# Shaping a nanobody against a bacterial endonuclease

The target is an endonuclease from Candidatus Magasanikbacteria, or possibly one domain of it. The site lies mainly on its C-terminal helices and loops, where hydrophobic side chains sit among charged ones.

Target sequence: MRGYLYLIRSYNCKRPYLGSCFDVEKRIKEHNCGKNKSTKGKGPWLLDKCWVFDDIVKARKAEYTIKKMKIKLSAEFIEKLVERPE

Starting nanobody sequence: EVQLVESGGGLVQAGDSLRLSCTASGRISSNYVMAWFRQAPGKEREFVSVIRWRSGSTDYADSVRGRFSISADSAKNTVYLQMNSLKPEDTAVYYCAVFDVTYNSSGNPADLQAHWGQGTQVTVSS

In silico complex, binder last:
Amino acid sequence: MRGYLYLIRSYNCKRPYLGSCFDVEKRIKEHNCGKNKSTKGKGPWLLDKCWVFDDIVKARKAEYTIKKMKIKLSAEFIEKLVERPE
Amino acid sequence: EVQLVESGGGLVQAGDSLRLSCTASGRISSNYVMAWFRQAPGKEREFVSVIRWRSGSTDYADSVRGRFSISADSAKNTVYLQMNSLKPEDTAVYYCAVFDVTYNSSGNPADLQAHWGQGTQVTVSS
């Protein structure tokens, strides 16, 4: 079952949020309903970009690895890491 | 073990140009990605520019697009950041980074390791 890595942004928050899920549209609605501690109260959250993975385990590994860098995230940077050049 | 040495930082006036260099030593895989990040006082380290070593494909943060240019010299294991039309907002410590990326058969990252330089200060006065 496919998994997704996603980056979301809000006008009310300088910091974008990186996550992974099975269903991006449903997950963004959960963020906007306050179901995630890190994004609660800082919405509305909008999709910046998502990337498809073979399964959720791989998407979660990518999320974990990128978050451990502790940098301000950008779609441009993540794109270069996630998409194989050749 | 990989080591990164940045150079080229300094104090300049708004509108000036400056060229940063980052030389990698040690063993790096052929699939690596090199990038520049910057950190102003009291702010998070943010993305500036990235280059894929093998393909030469590049990208930039919107705030620097059209003013900054990233390039690489693979013979010297060196990446450059040409910074033109500098603004006071560009004042920061600039960090070079190398990302060793291992891809699975589907083309997604299976493993990712980051190596950071010590940083070089760029100060742009008005």
């Amino acid at each position: 079952m496919r998994g997704y890595l996603y980056l979301i942004r809000s006008y009310n928050c300088k910091r974008p949020y990186l996550g992974s899920c099975f269903d991006v549209e449903k997950r963004i609605k959960e963020h906007n309903c306050g179901k995630n501690k890190s994004t609660k109260g800082k919405g509305p959250w909008l999709l910046d970009k998502c990337w498809v993975f073979d399964d959720i385990v791989k998407a979660r590994k990518a999320e974990y690895t990128i978050k451990k860098m502790k940098i301000k995230l950008s779609a441009e940077f993540i794109e270069k890491l996630v998409e194989r050049p050749e | 073990e990989v080591q990164l040495v940045e150079s080229g930082g300094g104090l300049v006036q708004a509108g000036d140009s400056l060229r940063l260099s980052c030389t990698a030593s040690g063993r790096i895989s052929s699939n690596y990605v090199m990038a520049w990040f910057r950190q102003a006082p009291g702010k998070e380290r943010e993305f500036v520019s990235v280059i894929r070593w093998r393909s030469g494909s590049t990208d930039y943060a919107d705030s620097v697009r059209g003013r900054f240019s990233i390039s690489a010299d693979s013979a010297k294991n060196t990446v450059y950041l040409q910074m033109n039309s500098l603004k006071p907002e560009d004042t920061a410590v600039y960090y070079c980074a190398v990302f060793d990326v291992t891809y699975n058969s589907s083309g997604n990252p299976a493993d990712l390791q980051a190596h950071w330089g010590q940083g070089t200060q760029v100060t742009v006065s008005s």

All structures and binding effects here are computed, and none has been measured. Numbering is sequential along each chain and follows no antibody scheme.

In the starting model, the binder's framework residues Phe37, Phe47 and Trp116, with Phe99 and Leu112 of CDR3, cover target Met69, Ile71, Phe77 and Leu81. CDR2 meets the target's tail, and CDR3 extends to target Phe53 and Asp54. Each mutant makes substitutions in the baseline, the best binder so far.

## The edges of CDR2 and CDR3

With Ser55Thr + Thr58Arg, is binding to the target tightened or loosened?

Result: Seemingly neither, in the prediction, so the baseline stays. In CDR2, Thr55 rests against target Glu86, where serine has no lasting contact. Arg58, like the threonine before it, only grazes target Lys80.

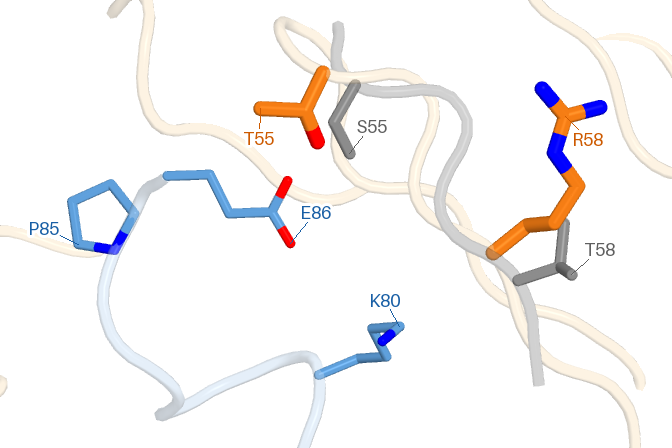
Ser55Thr + Thr58Arg near target Lys80, Pro85 and Glu86, with old side chains gray, new ones orange and target residues blue. These views use one predicted model apiece and draw its polar contacts as dashes; the text goes by what most predictions agree on, which may be fewer bonds.

Does Ser106Thr + Ala110Tyr do anything to binding at all?

Result: Not really, it is predicted to be neutral. In CDR3, Thr106 keeps the hydrogen bond to target Asp54 and adds packing, while binder Asn108 gains a bond to that residue's backbone. Position 110 loses its backbone hydrogen bond to target Lys61, so gains and losses may cancel.

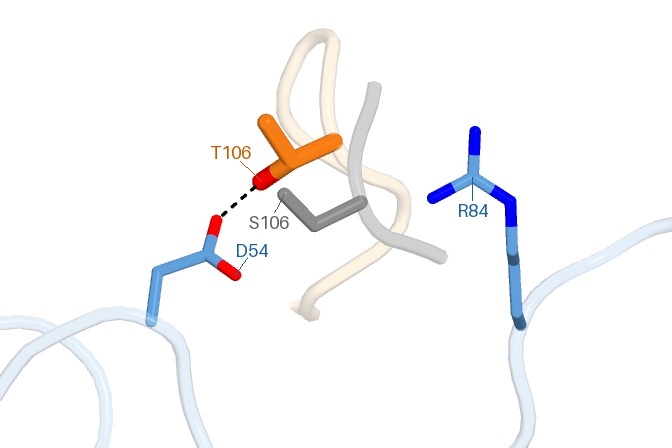
Ser106Thr beside target Asp54 and Arg84.

Does Gly107Ile + Asn108Val reduce binding to the target?

Result: No, modelled binding holds. Ile107 lies against target Arg84, which glycine hardly reaches, and Val108 retains the contact with target Phe53. The added bulk in CDR3 brings no evident advantage, and the baseline stays.

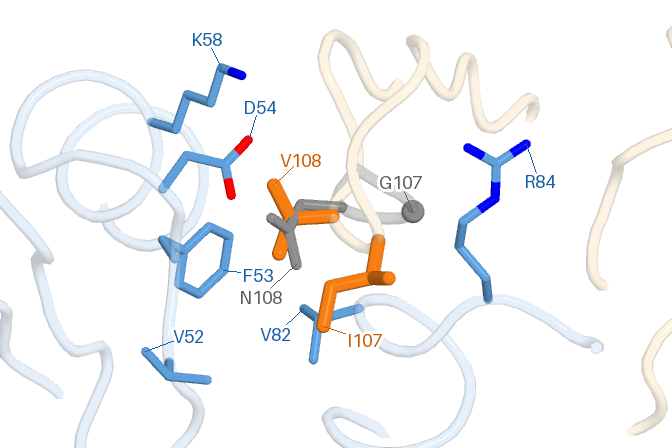
Gly107Ile + Asn108Val near target Phe53, Asp54 and Arg84.

## The hydrophobic patch and its surroundings

Would you expect Val50Pro + Phe99Met to help this binder engage the target?

Result: No, it is predicted to hinder engagement. In the baseline, Val50 of CDR2 contacts target Phe77 and Lys80, and Phe99 contacts target Met69, Phe77 and Leu81. The mutant cannot be placed reliably. Proline may distort its strand, or methionine may fill the patch less well than a ring.

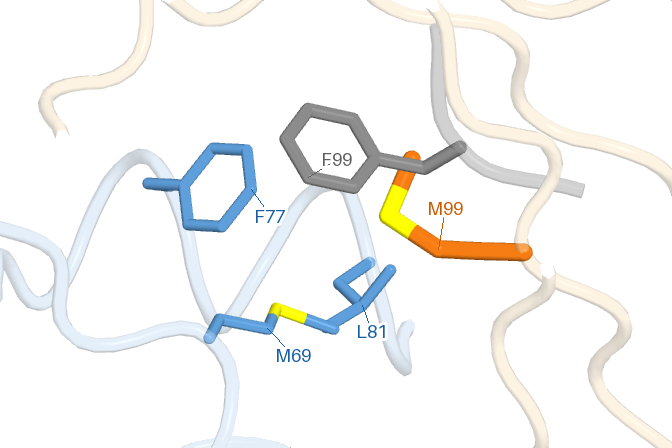
Phe99Met with target Met69, Phe77 and Leu81.

With Ser57Gly + Thr58Leu, is binding tightened or loosened?

Result: Neither, by the look of the model. Gly57 gives up a hydrogen bond to target Lys80, which Leu58 only brushes. Elsewhere, binder Asp111 gains a salt bridge to target Lys61, so the lost CDR2 bond may be either minor or compensated.

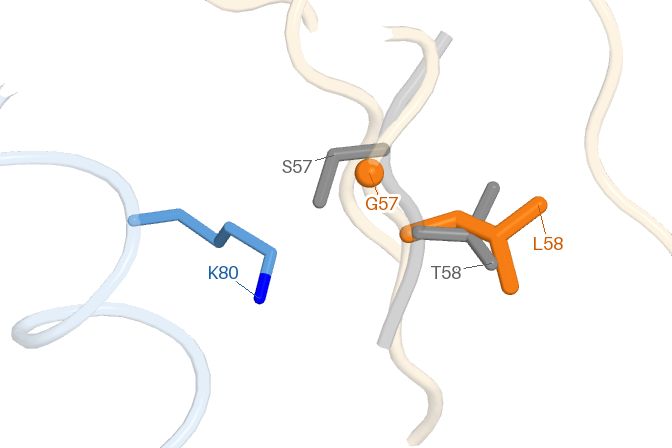
Ser57Gly + Thr58Leu beside target Lys80.

Does Val101Tyr + Ser106Ala do anything to binding?

Result: Not really, the computed effect is neutral. Tyr101 reaches further than valine, packing against target Leu81 and hydrogen bonding to its backbone, but binder Val33 and Tyr103 lose those same contacts. Ala106 still touches target Asp54, without the hydrogen bond. Contacts seem mostly to change hands.

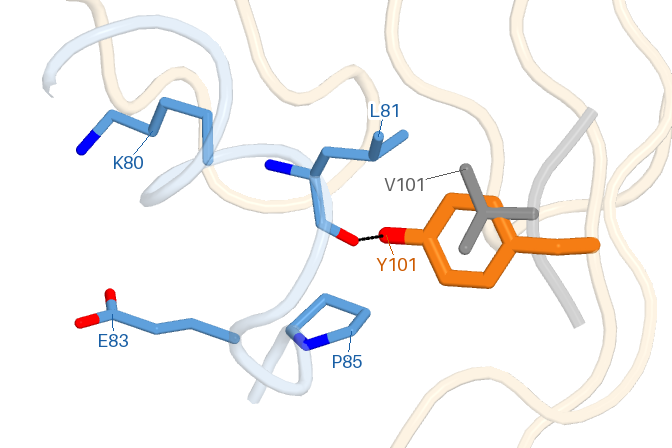
Val101Tyr near target Lys80, Leu81 and Pro85.

Does Asp59Glu + Phe99Arg reduce binding to the target?

Result: Yes, predicted binding falls sharply. The baseline has Asp59 of CDR2 against target Glu76 and Phe99 on the hydrophobic patch, while the mutant has no dependable bound structure. Burying arginine's charge is a plausible cause, though the two substitutions are not separated.

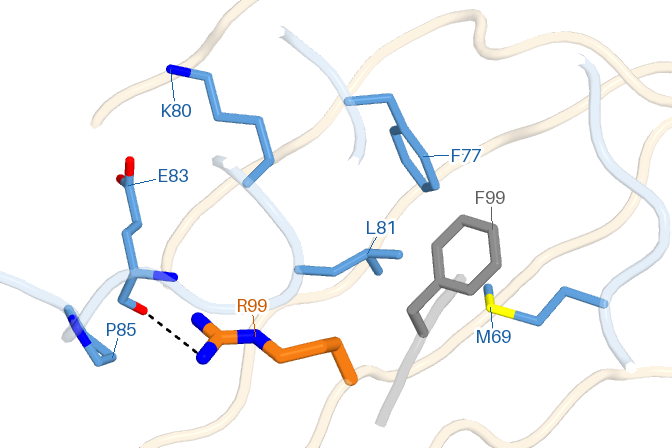
Phe99Arg with target Met69, Phe77 and Leu81.

Would you expect Arg52Tyr + Pro109Tyr to help the binder engage?

Result: No, it is expected to hinder engagement severely. Arg52 of CDR2 hydrogen bonds to the backbone of target Glu79, Lys80 and Glu83, and Pro109 of CDR3 sits against target Phe53 and Val82. Either ring might fit poorly, but the mutant's placement is too uncertain to tell.

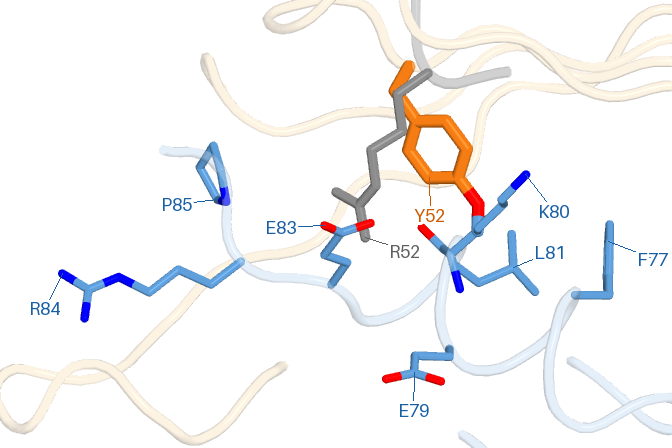
Arg52Tyr with target Glu79, Lys80, Glu83 and Pro85.

With Phe99Arg + Asn104Gly, is binding tightened or loosened?

Result: Greatly loosened, by the look of the prediction, and no trustworthy complex emerges. In the baseline, the backbone of Asn104 hydrogen bonds to target Arg84, and glycine could make that stretch too flexible. Still, a second large loss involving Arg99 suggests that charge suits the patch poorly.

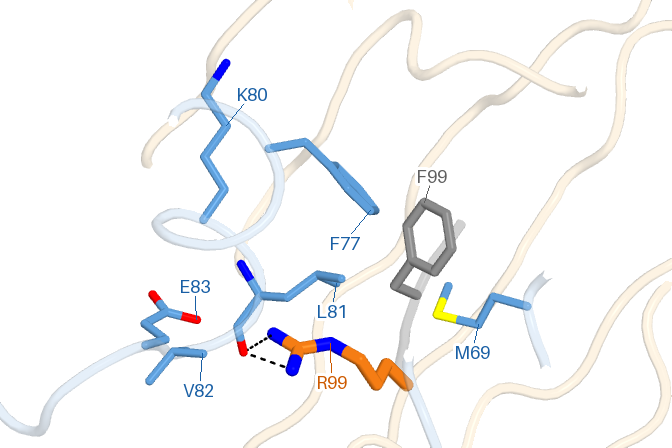
Phe99Arg near target Met69, Phe77, Leu81 and Val82.

## CDR2 and the target's tail

Does Arg52Asp do anything to binding at all?

Result: Yes, it weakens predicted binding. Aspartate loses arginine's hydrogen bonds to the target backbone and merely skims target Pro85. Binder Val33 and Val50 also lose contact with target Leu81 and Phe77, respectively. A short acid cannot donate hydrogen bonds to backbone carbonyls, which probably explains the loss.

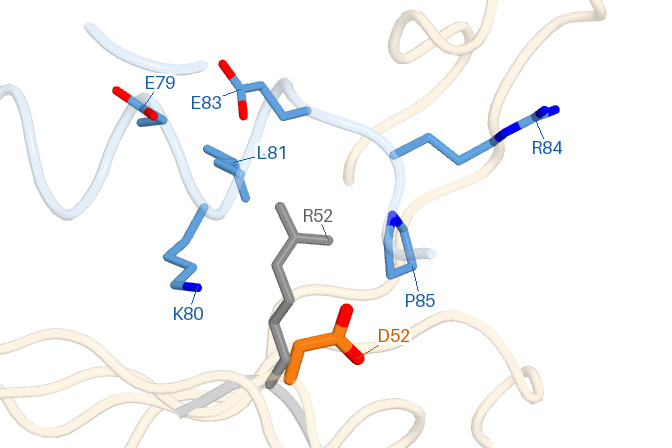
Arg52Asp near target Glu79, Lys80, Glu83 and Pro85.

Does Arg54Ser reduce binding to the target?

Result: No, binding holds in the model. Serine gives up the packing and salt bridge with target Glu86. That residue ends the chain and may be mobile and well solvated, which would make pairing with it worth little.

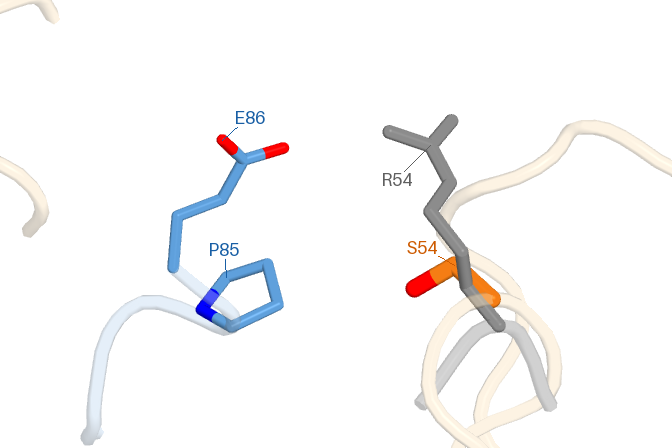
Arg54Ser beside target Pro85 and Glu86.

Would you expect Thr58Ala to help this binder engage the target?

Result: No, predicted engagement seems unaffected, and the starting design remains the baseline. Alanine scarcely reaches target Lys80, just like threonine, arginine and leucine here. Position 58 appears too peripheral to matter much.

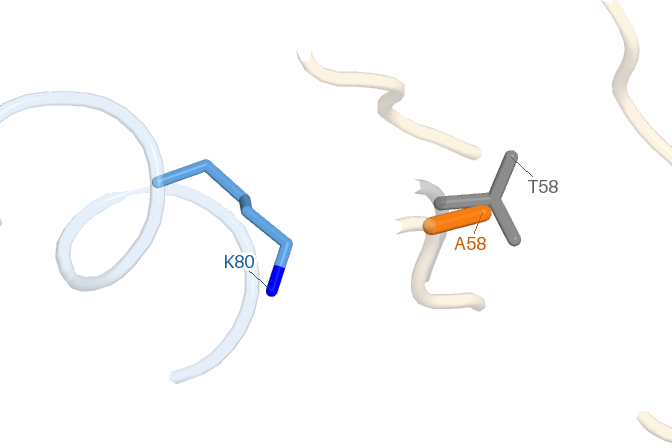
Thr58Ala beside target Lys80.

With Arg52Lys, is binding tightened or loosened?

Result: Tightened, according to the prediction, and this mutant becomes the baseline. Lysine drops the bonds to the backbone of target Glu79 and Lys80, but keeps the one to Glu83 and adds a salt bridge to its side chain. Binder Asp111 also pairs with target Lys61. A well-placed positive charge may matter more here than extra hydrogen bonds.

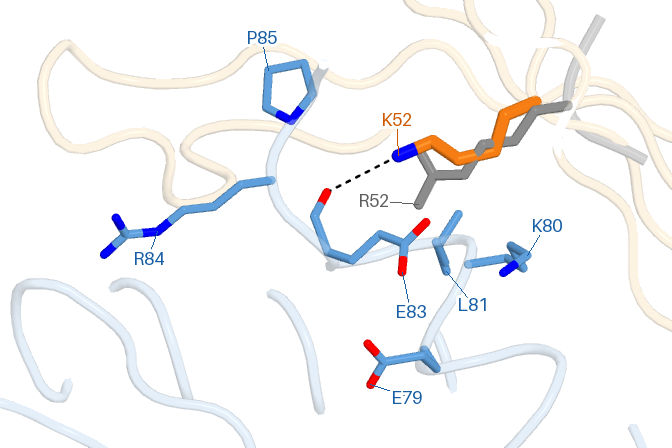
Arg52Lys near target Glu79, Lys80 and Glu83.

## CDR3 along the target's strand and helices

Does Asn108Tyr + Ala110Ser do anything to binding?

Result: Yes, it greatly strengthens predicted binding, and both substitutions join the baseline. Asn108 already touches target Phe53 and hydrogen bonds to Asp54. Tyr108 spreads across target Phe53, Asp54 and Lys58, bonding to both the side chain and backbone of Asp54. Ser110 settles against target Lys61, although binder Arg45 loses its backbone bond to target Lys72. A ring with a polar tip seems suited to this mixed surface, but neither substitution is tested alone.

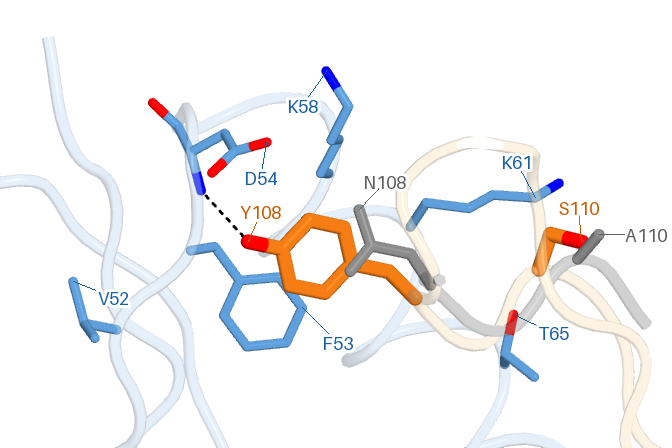
Asn108Tyr + Ala110Ser near target Phe53, Asp54, Lys58 and Lys61, with the old binder laid onto the new pose.

Does Lys52Ala + Asp111Asn reduce binding to the target?

Result: Yes, computed binding drops steeply. Ala52 can hardly reach target Lys80 and Glu83, against which lysine packs. Position 111 loses only a glancing contact with target Thr65. The earlier single substitutions at 52 make the missing lysine the likelier cause, though Asn111 may contribute.

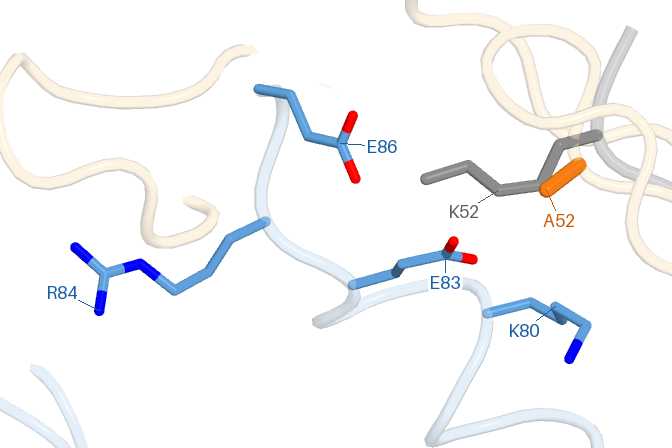
Lys52Ala near target Lys80 and Glu83.

Would you expect Phe99Tyr + Tyr108Glu to help the binder engage?

Result: No, it is predicted to hinder engagement badly. Tyr99 keeps target Met69 but exchanges Phe77 for Leu81. Glu108 forms a salt bridge to target Arg2 and touches Val52, abandoning Phe53, Asp54 and Lys58. The new ion pair apparently cannot make up for the lost packing and hydrogen bonds.

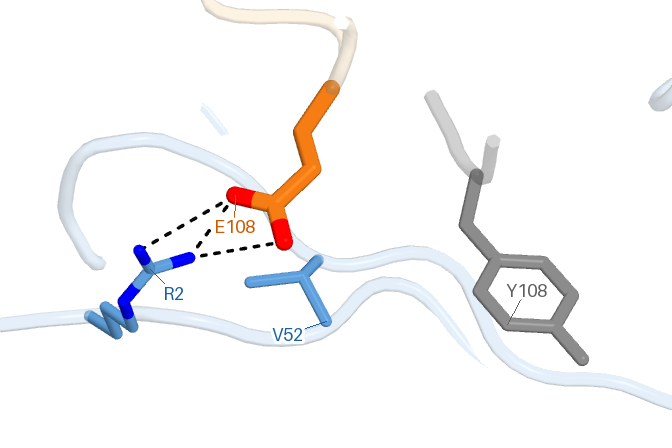
Tyr108Glu with target Arg2 and Val52, the old binder overlaid on the new pose.

With Phe99Asp + Tyr108Trp, is binding tightened or loosened?

Result: Loosened, by the look of the model. Asp99 loses target Phe77 and puts a charge against Met69 and Leu81. Trp108 covers target Val52, Phe53, Asp54 and Arg84, but lacks tyrosine's hydrogen bonds. Either change could be responsible.

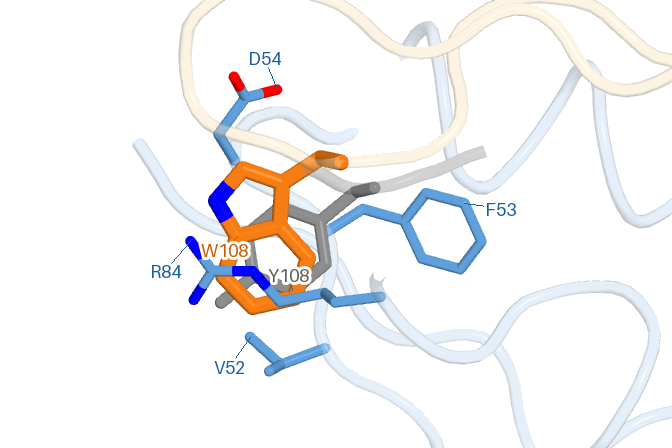
Tyr108Trp with target Val52, Phe53, Asp54 and Arg84, the old binder overlaid on the new pose.

Does Asn104Asp + Leu112Val do anything to binding at all?

Result: Yes, it strengthens modelled binding, and the pair is carried forward. Asp104 turns a faint contact with target Lys58 into a salt bridge. Val112 keeps target Met69 and trades Leu81 for Thr65, while binder Phe99 gains target Ile71. Charge pairing, repacking or both may account for the gain.

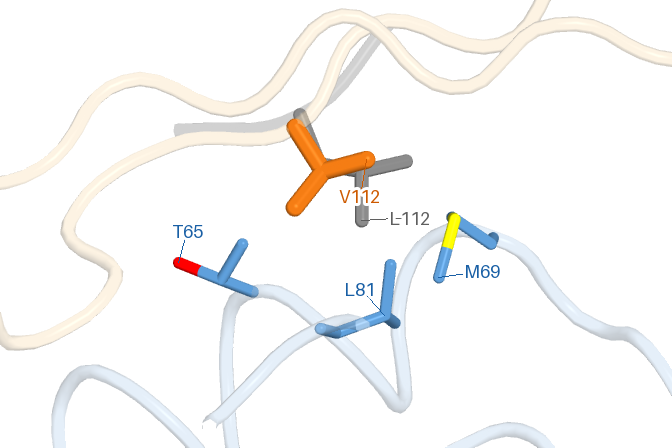
Leu112Val with target Thr65, Met69 and Leu81.

Does Pro109Trp + Val112Thr reduce binding to the target?

Result: No, predicted binding holds, and the baseline stays. Trp109 keeps proline's contact with target Val82 and adds Phe53, Lys61, Ala62 and Thr65. Thr112 shifts from target Thr65 and Met69 to Leu81. Meanwhile, binder Val33 loses its packing and Lys52 its bond to the backbone of target Glu83, perhaps offsetting the broader contact.

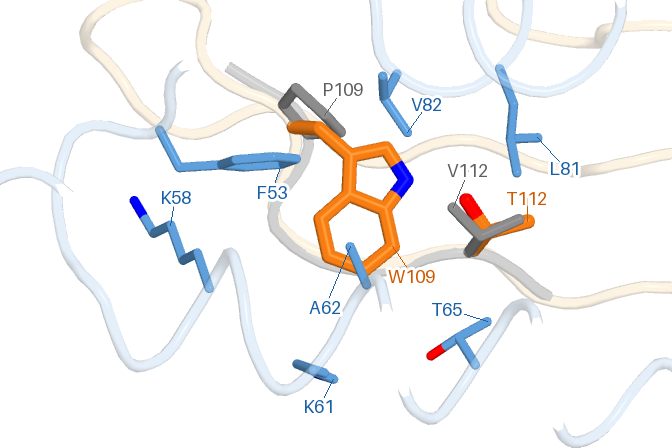
Pro109Trp + Val112Thr near target Phe53, Lys61, Thr65 and Leu81, with the old binder laid onto the new pose.

## The whole interface

The best design carries Arg52Lys + Asn104Asp + Asn108Tyr + Ala110Ser + Leu112Val. It is predicted to bind far better than the start, and its interface is modelled with confidence.

Final sequence: EVQLVESGGGLVQAGDSLRLSCTASGRISSNYVMAWFRQAPGKEREFVSVIKWRSGSTDYADSVRGRFSISADSAKNTVYLQMNSLKPEDTAVYYCAVFDVTYDSSGYPSDVQAHWGQGTQVTVSS

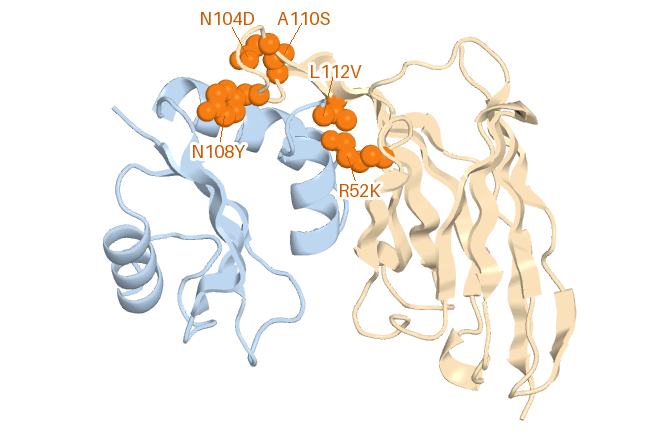
The final complex, with the target pale blue, the binder pale orange and side chains that differ from the start as orange spheres.

The predictions favor a hydrophobic centre, with binder Phe37, Phe47, Phe99 and Trp116 covering target Met69, Ile71 and Phe77. Phenylalanine is the safest choice at 99: every mutant replacing it fares worse, although each also carries a second substitution.

Around that centre, they favor a long, positive side chain at binder position 52, with lysine ahead of arginine, facing target Glu83. In CDR3, they favor Tyr108 on target Phe53 and Asp54 together with the small, polar Ser110. They also favor the acidic Asp104 facing target Lys58 together with the compact, nonpolar Val112. These CDR3 choices are supported as pairs.

Binder positions 54, 55, 57, 58 and 106 appear tolerant of the changes tried, and extra contacts do not by themselves ensure a predicted gain. The models argue against a short or acidic residue at 52 and, less directly, against charge at 99, proline at 50, and giving up Tyr108's combination of ring packing and hydrogen bonding.